A binder at this site on Bacillaceae diaminopimelate epimerase had two kinds of surface to satisfy: a helical patch rich in aromatic rings, and a neighbouring strand that mixed charged side chains with backbone groups available for hydrogen bonding.

The target sequence was: MSEDYAFRFHIKDSYPIDKPETKEAVVFTKIKTKAGDILFEGDVRVHVTSIGIFPVVKDIASAVSNKSLRQLLTAEVKRYVRPHRNFL

The starting binder, a 118-residue nanobody, was: QVQLQESGGGLVQAGGSLRLSCAASGTSVSDLTVGWYRQAPGKERELVAGIFVSGFIFYADSVKSRFTISRDNAKNTVYLQMNSLKPEDTAVYYCAAIDERNPGNMYWGQGTQVTVSS

Here is the predicted structure of the unmutated complex.
């Protein structure tokens, strides 16, 4: 139970980029342990397209080093962005 | 549970102004990302403007510079100021919100009619 995490996300910006039908959302991301330690606080770019939502791999890798936490962060930021896609 | 109630719609002549209100209850508007949508007869609902909890604001190109979205935390209300109204702005306007504490859900108001006559 020692590795539970809390995620907080907010969309800070969104703009089209030089890829067809793609918006880049800038997502403020904060990751805490259950004890309250901040593991990461910063921006993660997320590409929002007609076929899916793709967090930028470089940003995920820069945020955390643990493989399981990277997979969890990827899933959690996608889950967060998905309901916002109509606002982007 | 979040509830949204729109008000301020009505009939206005082209070139006129209206202010729509979206009053939130069940949570603080400071925890909501709020958008205004509109739907004209026979058309799909479209996002017009949005305000995120971060303060980031979006406008559709068709309303940019004419419409202003704002949030008043003390009144727990989001406003849409609509200036220089055109007949093509005629629609039912809906506010919609995402509760950023549990962002899986989108909540909708019942809508308010805006009619712009020439």
């Amino acid at each position: 139970m020692s590795e539970d995490y809390a995620f907080r996300f907010h969309i800070k910006d969104s703009y089209p980029i030089d890829k067809p039908e793609t918006k880049e959302a800038v997502v403020f991301t904060k990751i805490k342990t259950k004890a309250g330690d901040i593991l990461f606080e910063g921006d993660v770019r997320v590409h929002v397209t007609s076929i899916g939502i793709f967090p930028v791999v470089k940003d995920i890798a820069s945020a955390v080093s643990n493989k399981s936490l990277r997979q969890l962060l990827t899933a959690e930021v996608k889950r967060y962005v998905r309901p916002h896609r109509n606002f982007l | 549970q979040v509830q949204l109630q729109e008000s301020g719609g009505g009939l206005v002549q082209a070139g006129g102004s209206l202010r729509l209100s979206c009053a939130a209850s069940g949570t603080s508007v400071s925890d909501l990302t709020v958008g205004w949508y509109r739907q004209a007869p026979g058309k799909e609902r479209e996002l017009v403007a949005g305000i995120f909890v971060s303060g980031f604001i979006f406008y559709a190109d068709s309303v940019k510079s004419r419409f202003t979205i704002s949030r008043d935390n003390a009144k727990n209300t989001v406003y849409l100021q609509m200036n220089s109204l055109k007949p093509e702005d005629t629609a039912v306007y809906y506010c919609a919100a995402i509760d950023e504490r549990n962002p899986g859900n989108m909540y909708w108001g019942q809508g308010t009619q805006v009619t712009v006559s020439s």

Every structure and binding outcome here was predicted, with no experimental measurement behind it. Residues were numbered sequentially along each chain, not by an antibody scheme. All changes were made in the binder, each mutant deriving from the best design so far, the parent sequence.

The first mutant carried F56→V in CDR2, where phenylalanine had rested against target strand residues K12, D13 and S14. What the change produced was weaker predicted binding. Valine only grazed the target's K12 and D13, probably being too short to cover the strand.

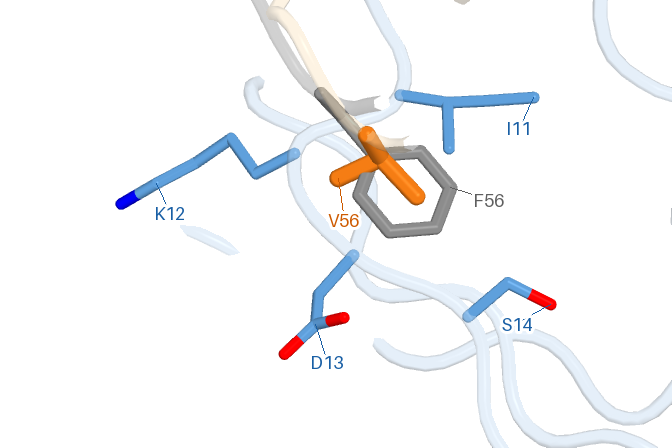
F56→V beside target residues I11 to S14, with the old side chain gray, the new one orange and the target's residues blue. The close-ups each come from a single predicted structure, whose polar contacts are dashed; the description keeps to bonds found in a majority of the models.

The next paired F56→R at that strand contact with P103→A in CDR3, where proline had met target Y80. Of the two, parent sequence and mutant, the better predicted binder was the parent. Arginine formed a salt bridge with target D13 and hydrogen bonds with S14, and alanine still met Y80, but binder S54 lost its hydrogen bond to the backbone of target I11. The new polar contacts may not have repaid that loss.

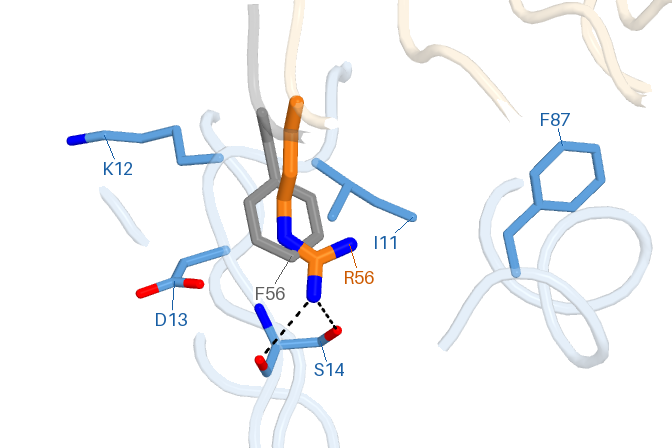
F56→R with target residues I11 to S14 and F87.

G35→I, at a CDR1 glycine that had grazed target F87, came with F52→V, V53→Y and I98→N. In CDR2, F52 had nestled among target I11, H84, F87 and L88, and V53 had met target H10; I98 in CDR3 had covered target P83, H84 and F87. According to the prediction, these changes made the binder far worse at holding the target. No reliable binding arrangement emerged, though removing hydrophobic bulk from two central contacts was a plausible cause.

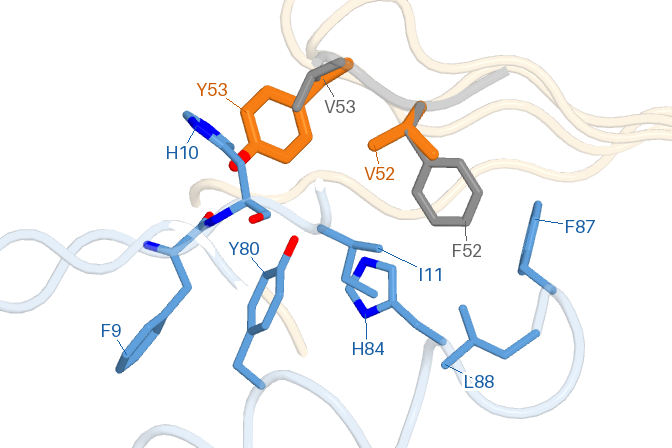
F52→V and V53→Y, laid onto the parent's pose, near target H10, I11, H84 and F87.

G35→Q and V53→A altered the binder's light touch on target F87 and its contact with target H10. Together they rendered it far less potent in predicted binding. The complex could not be modelled with confidence; glutamine may have needed room that glycine had left free.

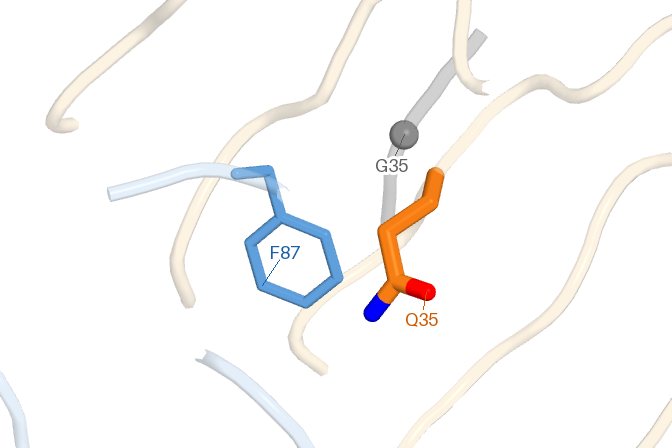
G35→Q beside target F87.

V34→A, G35→D and F58→M replaced three residues at the fringe of target F87, while P103→L replaced the proline against target Y80. All told, this mutant was predicted to bind much more weakly. Its placement was uncertain. A charge beside the aromatic patch may have been costly, but no change was isolated.

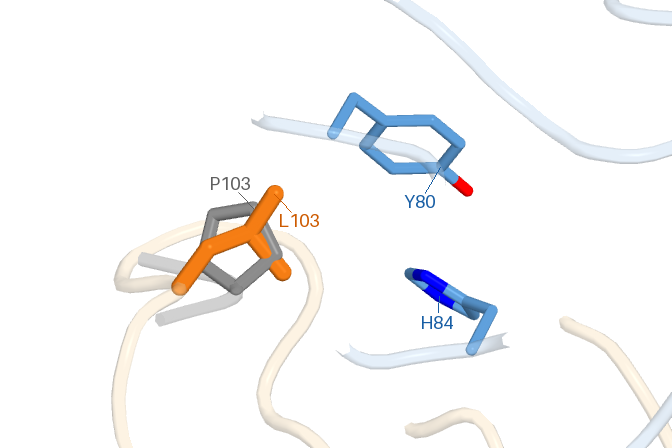
P103→L, superimposed on the parent's pose, near target Y80 and H84.

F56→L exchanged the ring lying along target K12, D13 and S14 for a branched aliphatic side chain. What it produced was tighter predicted binding, and this mutant became the parent sequence. Leucine, longer than valine, stayed against target K12 and D13. Binder F58 gained contact with target F87 and framework L47 with target N86, although binder I98 left F87. The benefit may have come from this resettling over the helical patch.

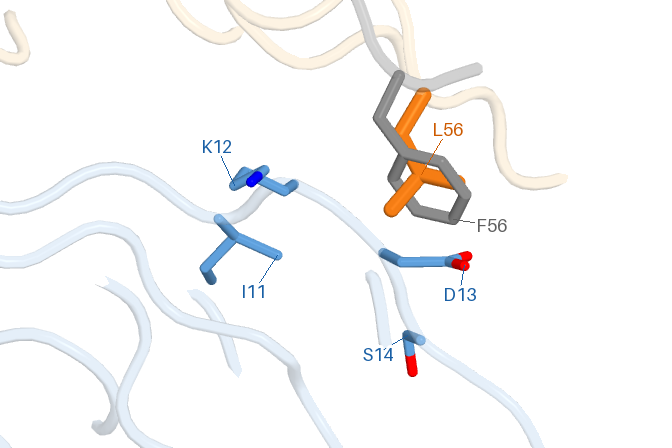
F56→L beside target residues I11 to S14.

T33→L, F52→S, S54→Y and F58→Y came next. Binder T33, in CDR1, had touched target H84 and F87, F52 had bridged strand and helix, S54 had bonded to the target's I11 backbone, and F58 had leaned on target F87. Between parent and mutant, the prediction favored the parent by a wide margin. No dependable complex was found, perhaps because the central ring and the strand hydrogen bond were disturbed together.

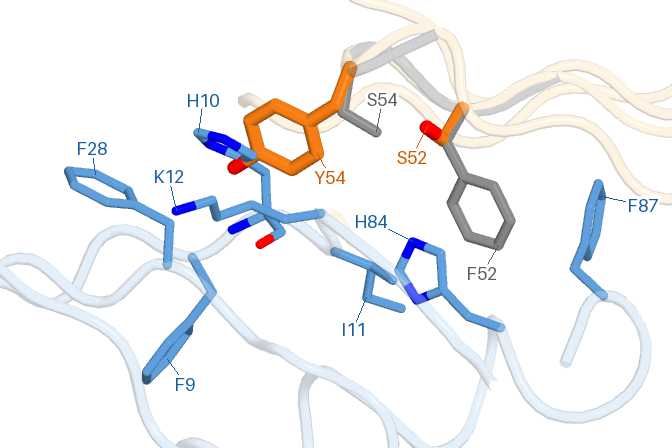
S54→Y and F52→S, laid onto the parent's pose, near target H10, I11, H84 and F87.

Another mutant combined T33→Q, V53→S, F58→Y and I98→L, at residues that between them had touched target H10, P83, H84 and F87. By the prediction, the set made the binder much worse at holding the target. With no trustworthy geometry, contacts could not explain the loss.

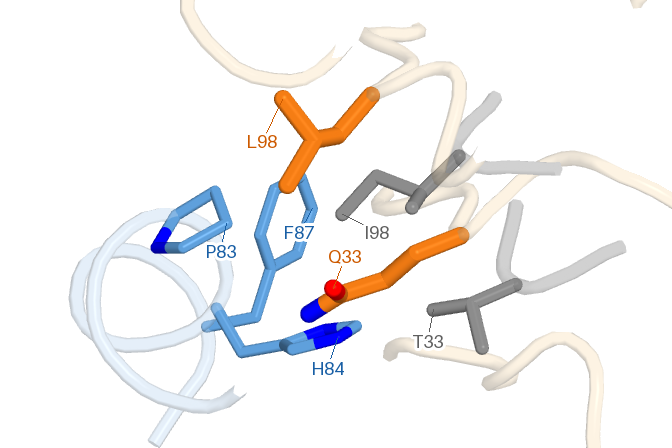
I98→L and T33→Q with target P83, H84 and F87.

V34→P and G35→R, both bordering target F87, were joined by S54→K at the hydrogen bond to target I11 and by R101→N at a CDR3 residue with no lasting contact. These rendered the binder far less potent in the calculation, and left it without a credible docking position. Proline may have distorted the backbone, or the long cationic side chains may have crowded the interface.

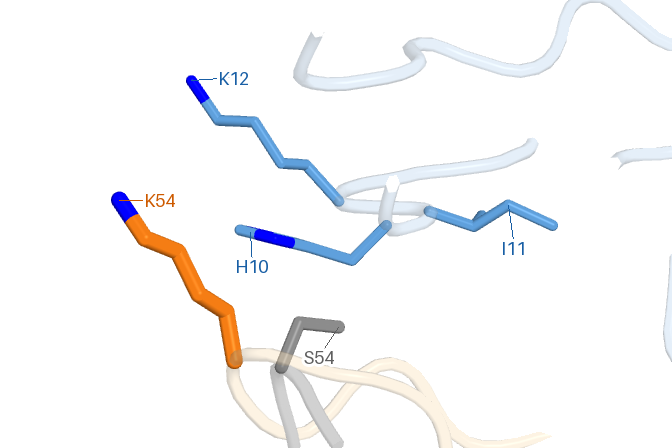
S54→K, superimposed on the parent's pose, beside target H10, I11 and K12.

F52→T, L56→G, I98→R and E100→R spanned the site. They replaced the central ring, the leucine on target K12 and D13, the isoleucine on target P83 and H84, and a CDR3 glutamate hydrogen-bonded to target Y80 and H84. Overall, the mutant was expected to bind far more weakly. It had no convincing pose, plausibly because three hydrophobic contacts and a hydrogen-bond acceptor went at once.

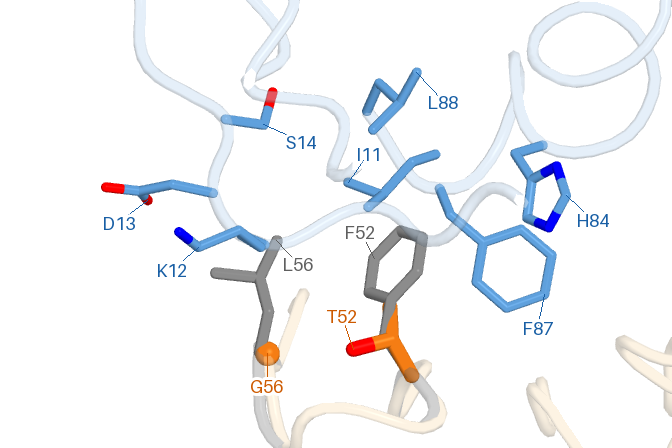
F52→T and L56→G, laid onto the parent's pose, near target I11 to S14, H84 and F87.

F58→N put a small amide in place of a CDR2 ring that had leaned on target F87. What it produced was essentially unaltered predicted binding, so the parent stayed. Asparagine bonded to the backbone of target F87, framework Y37 bonded to that of target N86, and binder I98 regained F87, while binder L47 lost N86. Hydrogen bonding apparently compensated for the missing ring.

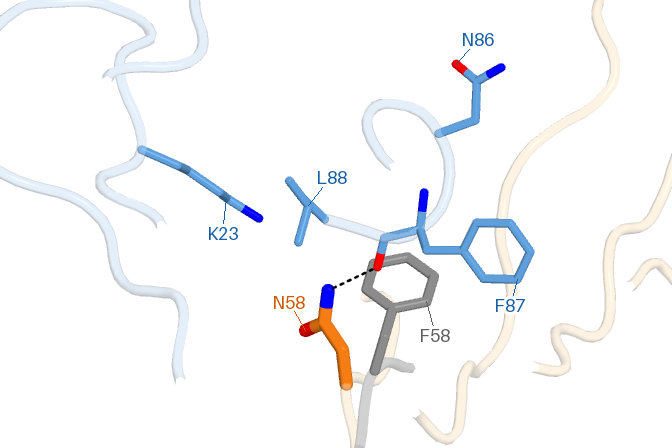
F58→N with target K23, N86, F87 and L88.

F52→Y added a hydroxyl to the ring among target I11, H84, F87 and L88, and R101→K exchanged a residue with no steady partner. Of parent and mutant, the better computed binder was the parent, by far. The mutant could not be placed reliably. Poor tolerance of a hydroxyl in that largely nonpolar spot seemed the likelier cause, though it was not tested alone.

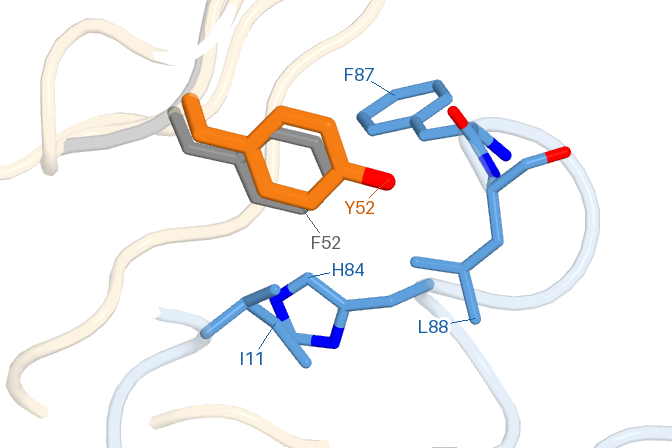
F52→Y among target I11, H84, F87 and L88.

T33→S removed a methyl group from a residue against target H84 and F87, and R101→Y put a ring at the unengaged CDR3 position. According to the prediction, the pair made the binder far worse at holding the target. Tyrosine reached target R8 and binder Y37 met F87, but serine scarcely touched H84 or F87, and binder L47 and F58 lost their contacts with target N86 and F87. The threonine methyl may have helped seat the helical patch.

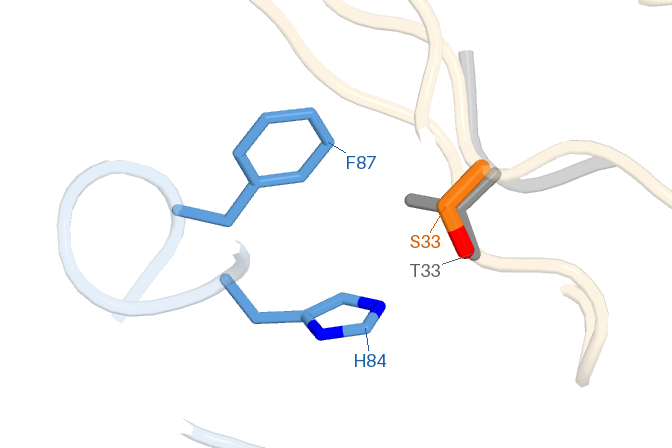
T33→S beside target H84 and F87.

L56→F restored the original ring where leucine had met target K12 and D13, while F58→T replaced the ring on target F87. The pair rendered the binder more potent in predicted binding and was carried forward. Binder F56 again reached target S14, while T58 barely brushed F87. Binder Y37 lay against target N86 and bonded to its backbone, and I98 regained target F87, although L47 lost target N86 and F52 lost target H84. Since leucine had earlier beaten phenylalanine, the preference at position 56 may have depended on position 58.

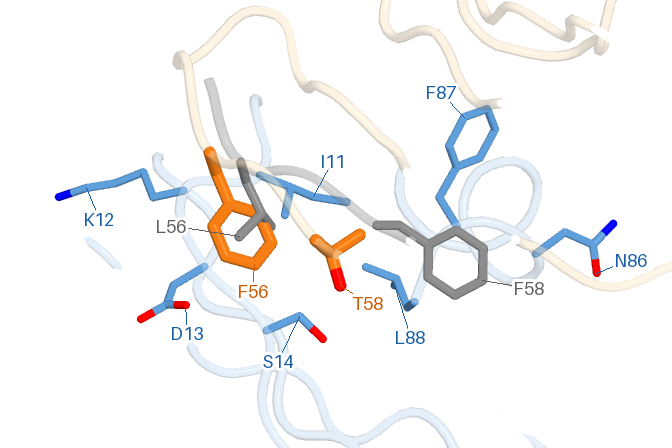
L56→F and F58→T with target I11 to S14 and N86 to L88.

T33→L enlarged a residue touching target F87, and G104→L a CDR3 glycine that had skimmed target P83. All told, the mutant bound far more weakly in the prediction. Binder L33 touched target H84 and F87, L104 found no steady partner, and Y37 and E100 gained contacts, so the contacts did not explain the result.

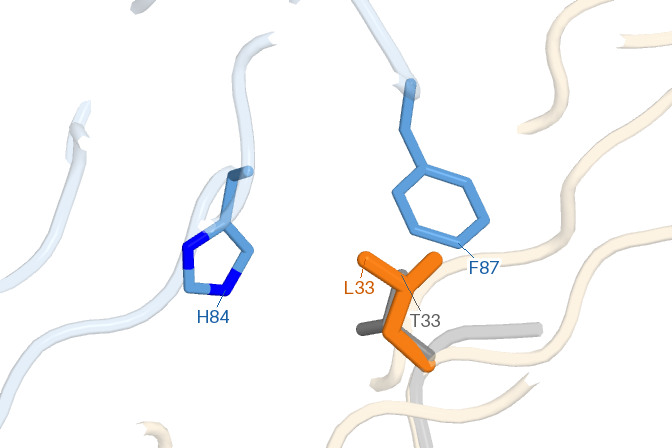
T33→L beside target H84 and F87.

V34→T and T58→N, both at the edge of target F87, came with I98→L, over target P83, H84 and F87, and P103→L, against target Y80. What they produced was tighter predicted binding, and all four entered the parent sequence. Binder N58 bonded to the target's F87 backbone, and L103 reached target P83 as well as Y80; T34 and L98 kept their predecessors' contacts. Binder T33 and F52 gained target H84 and A96 gained F87, while Y37 no longer lay against target N86. Fuller coverage of the helix probably helped, though no single change could be credited.

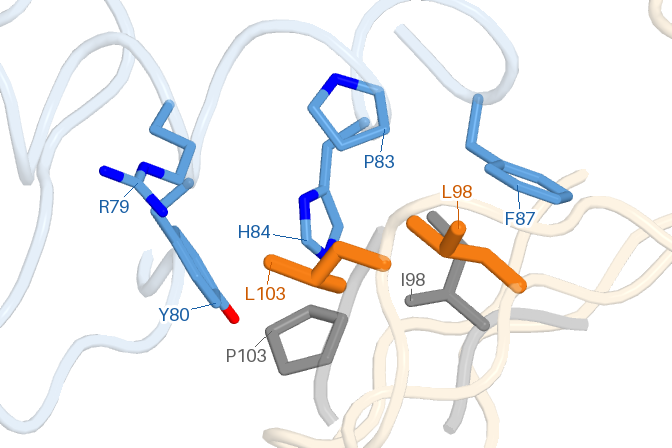
I98→L and P103→L with target R79, Y80, P83, H84 and F87.

L98→I reverted the residue over target P83, H84 and F87, and G104→D added a charge at a glycine that now had no stable contact. Of parent and mutant, neither was the better predicted binder, and the parent was kept. Isoleucine made the same contacts and aspartate made no steady one, suggesting that either isomer suited position 98.

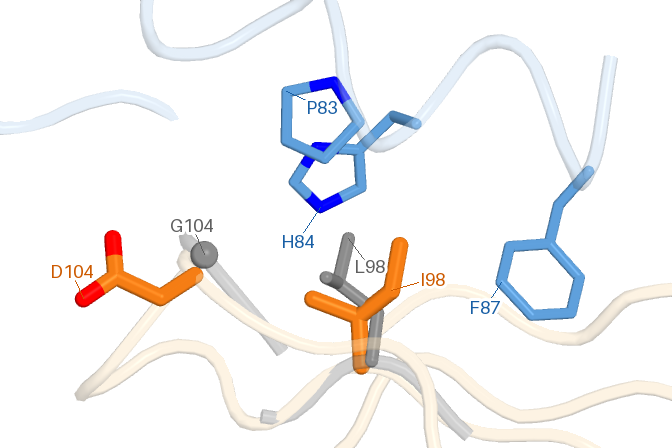
L98→I and G104→D with target P83, H84 and F87.

G35→F, F52→T, F56→Y and L98→Q replaced the glycine near target F87, the central ring, the ring along target K12 to S14, and the leucine over the target helix. According to the prediction, they made the binder much worse at holding the target. No well-defined complex resulted; as before, filling position 35 and putting polar residues at 52 and 98 were plausible causes.

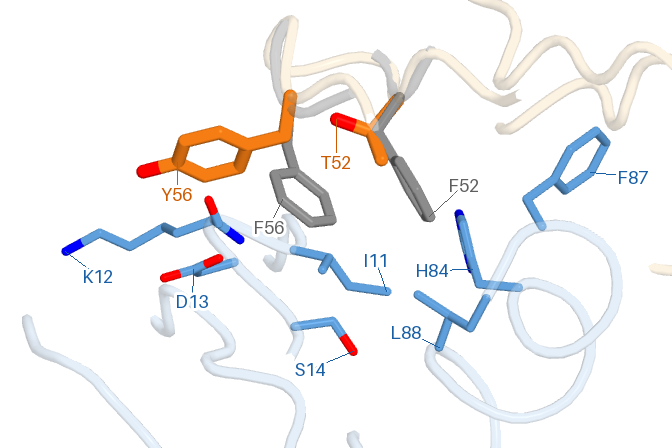
F56→Y and F52→T, laid onto the parent's pose, near target I11 to S14, H84 and F87.

The best design differed from the start by V34→T, F58→N, I98→L and P103→L. It was predicted to bind far better than the starting nanobody, through a confidently modelled interface.

Its sequence was: QVQLQESGGGLVQAGGSLRLSCAASGTSVSDLTTGWYRQAPGKERELVAGIFVSGFINYADSVKSRFTISRDNAKNTVYLQMNSLKPEDTAVYYCAALDERNLGNMYWGQGTQVTVSS

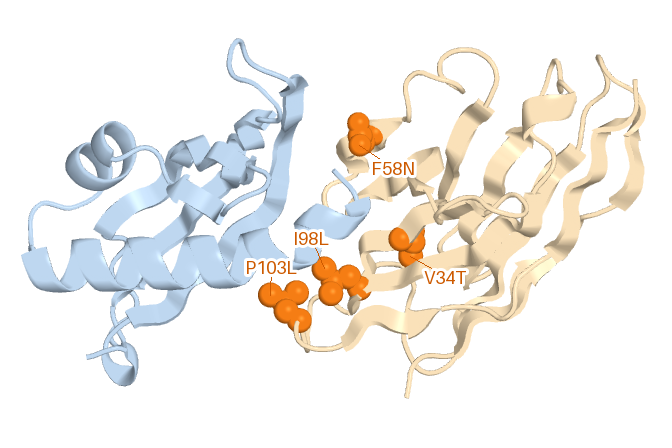
The final complex, with the target pale blue, the binder pale orange and side chains that differed from the start as orange spheres.

The predictions favored a binder that surrounded target F87 with mostly nonpolar side chains: T33, L47, F52, A96, M106, and leucine or isoleucine at 98. Binder F52 also linked the helical patch to target I11. Along the target strand, they favored S54 for its backbone hydrogen bond and phenylalanine or leucine at binder position 56, where valine fell short. At the rim, binder E100 bonded to target Y80 and H84, L103 covered target Y80 and P83, and Y37 and N58 engaged the target backbone at N86 and F87.

The predictions disfavored every mutant that replaced binder T33, G35, F52 or S54, although each also carried other changes, so these positions were best left alone. Binder position 58 was more accommodating, accepting phenylalanine, threonine or asparagine. An added salt bridge or extra contact was no assurance of better predicted binding.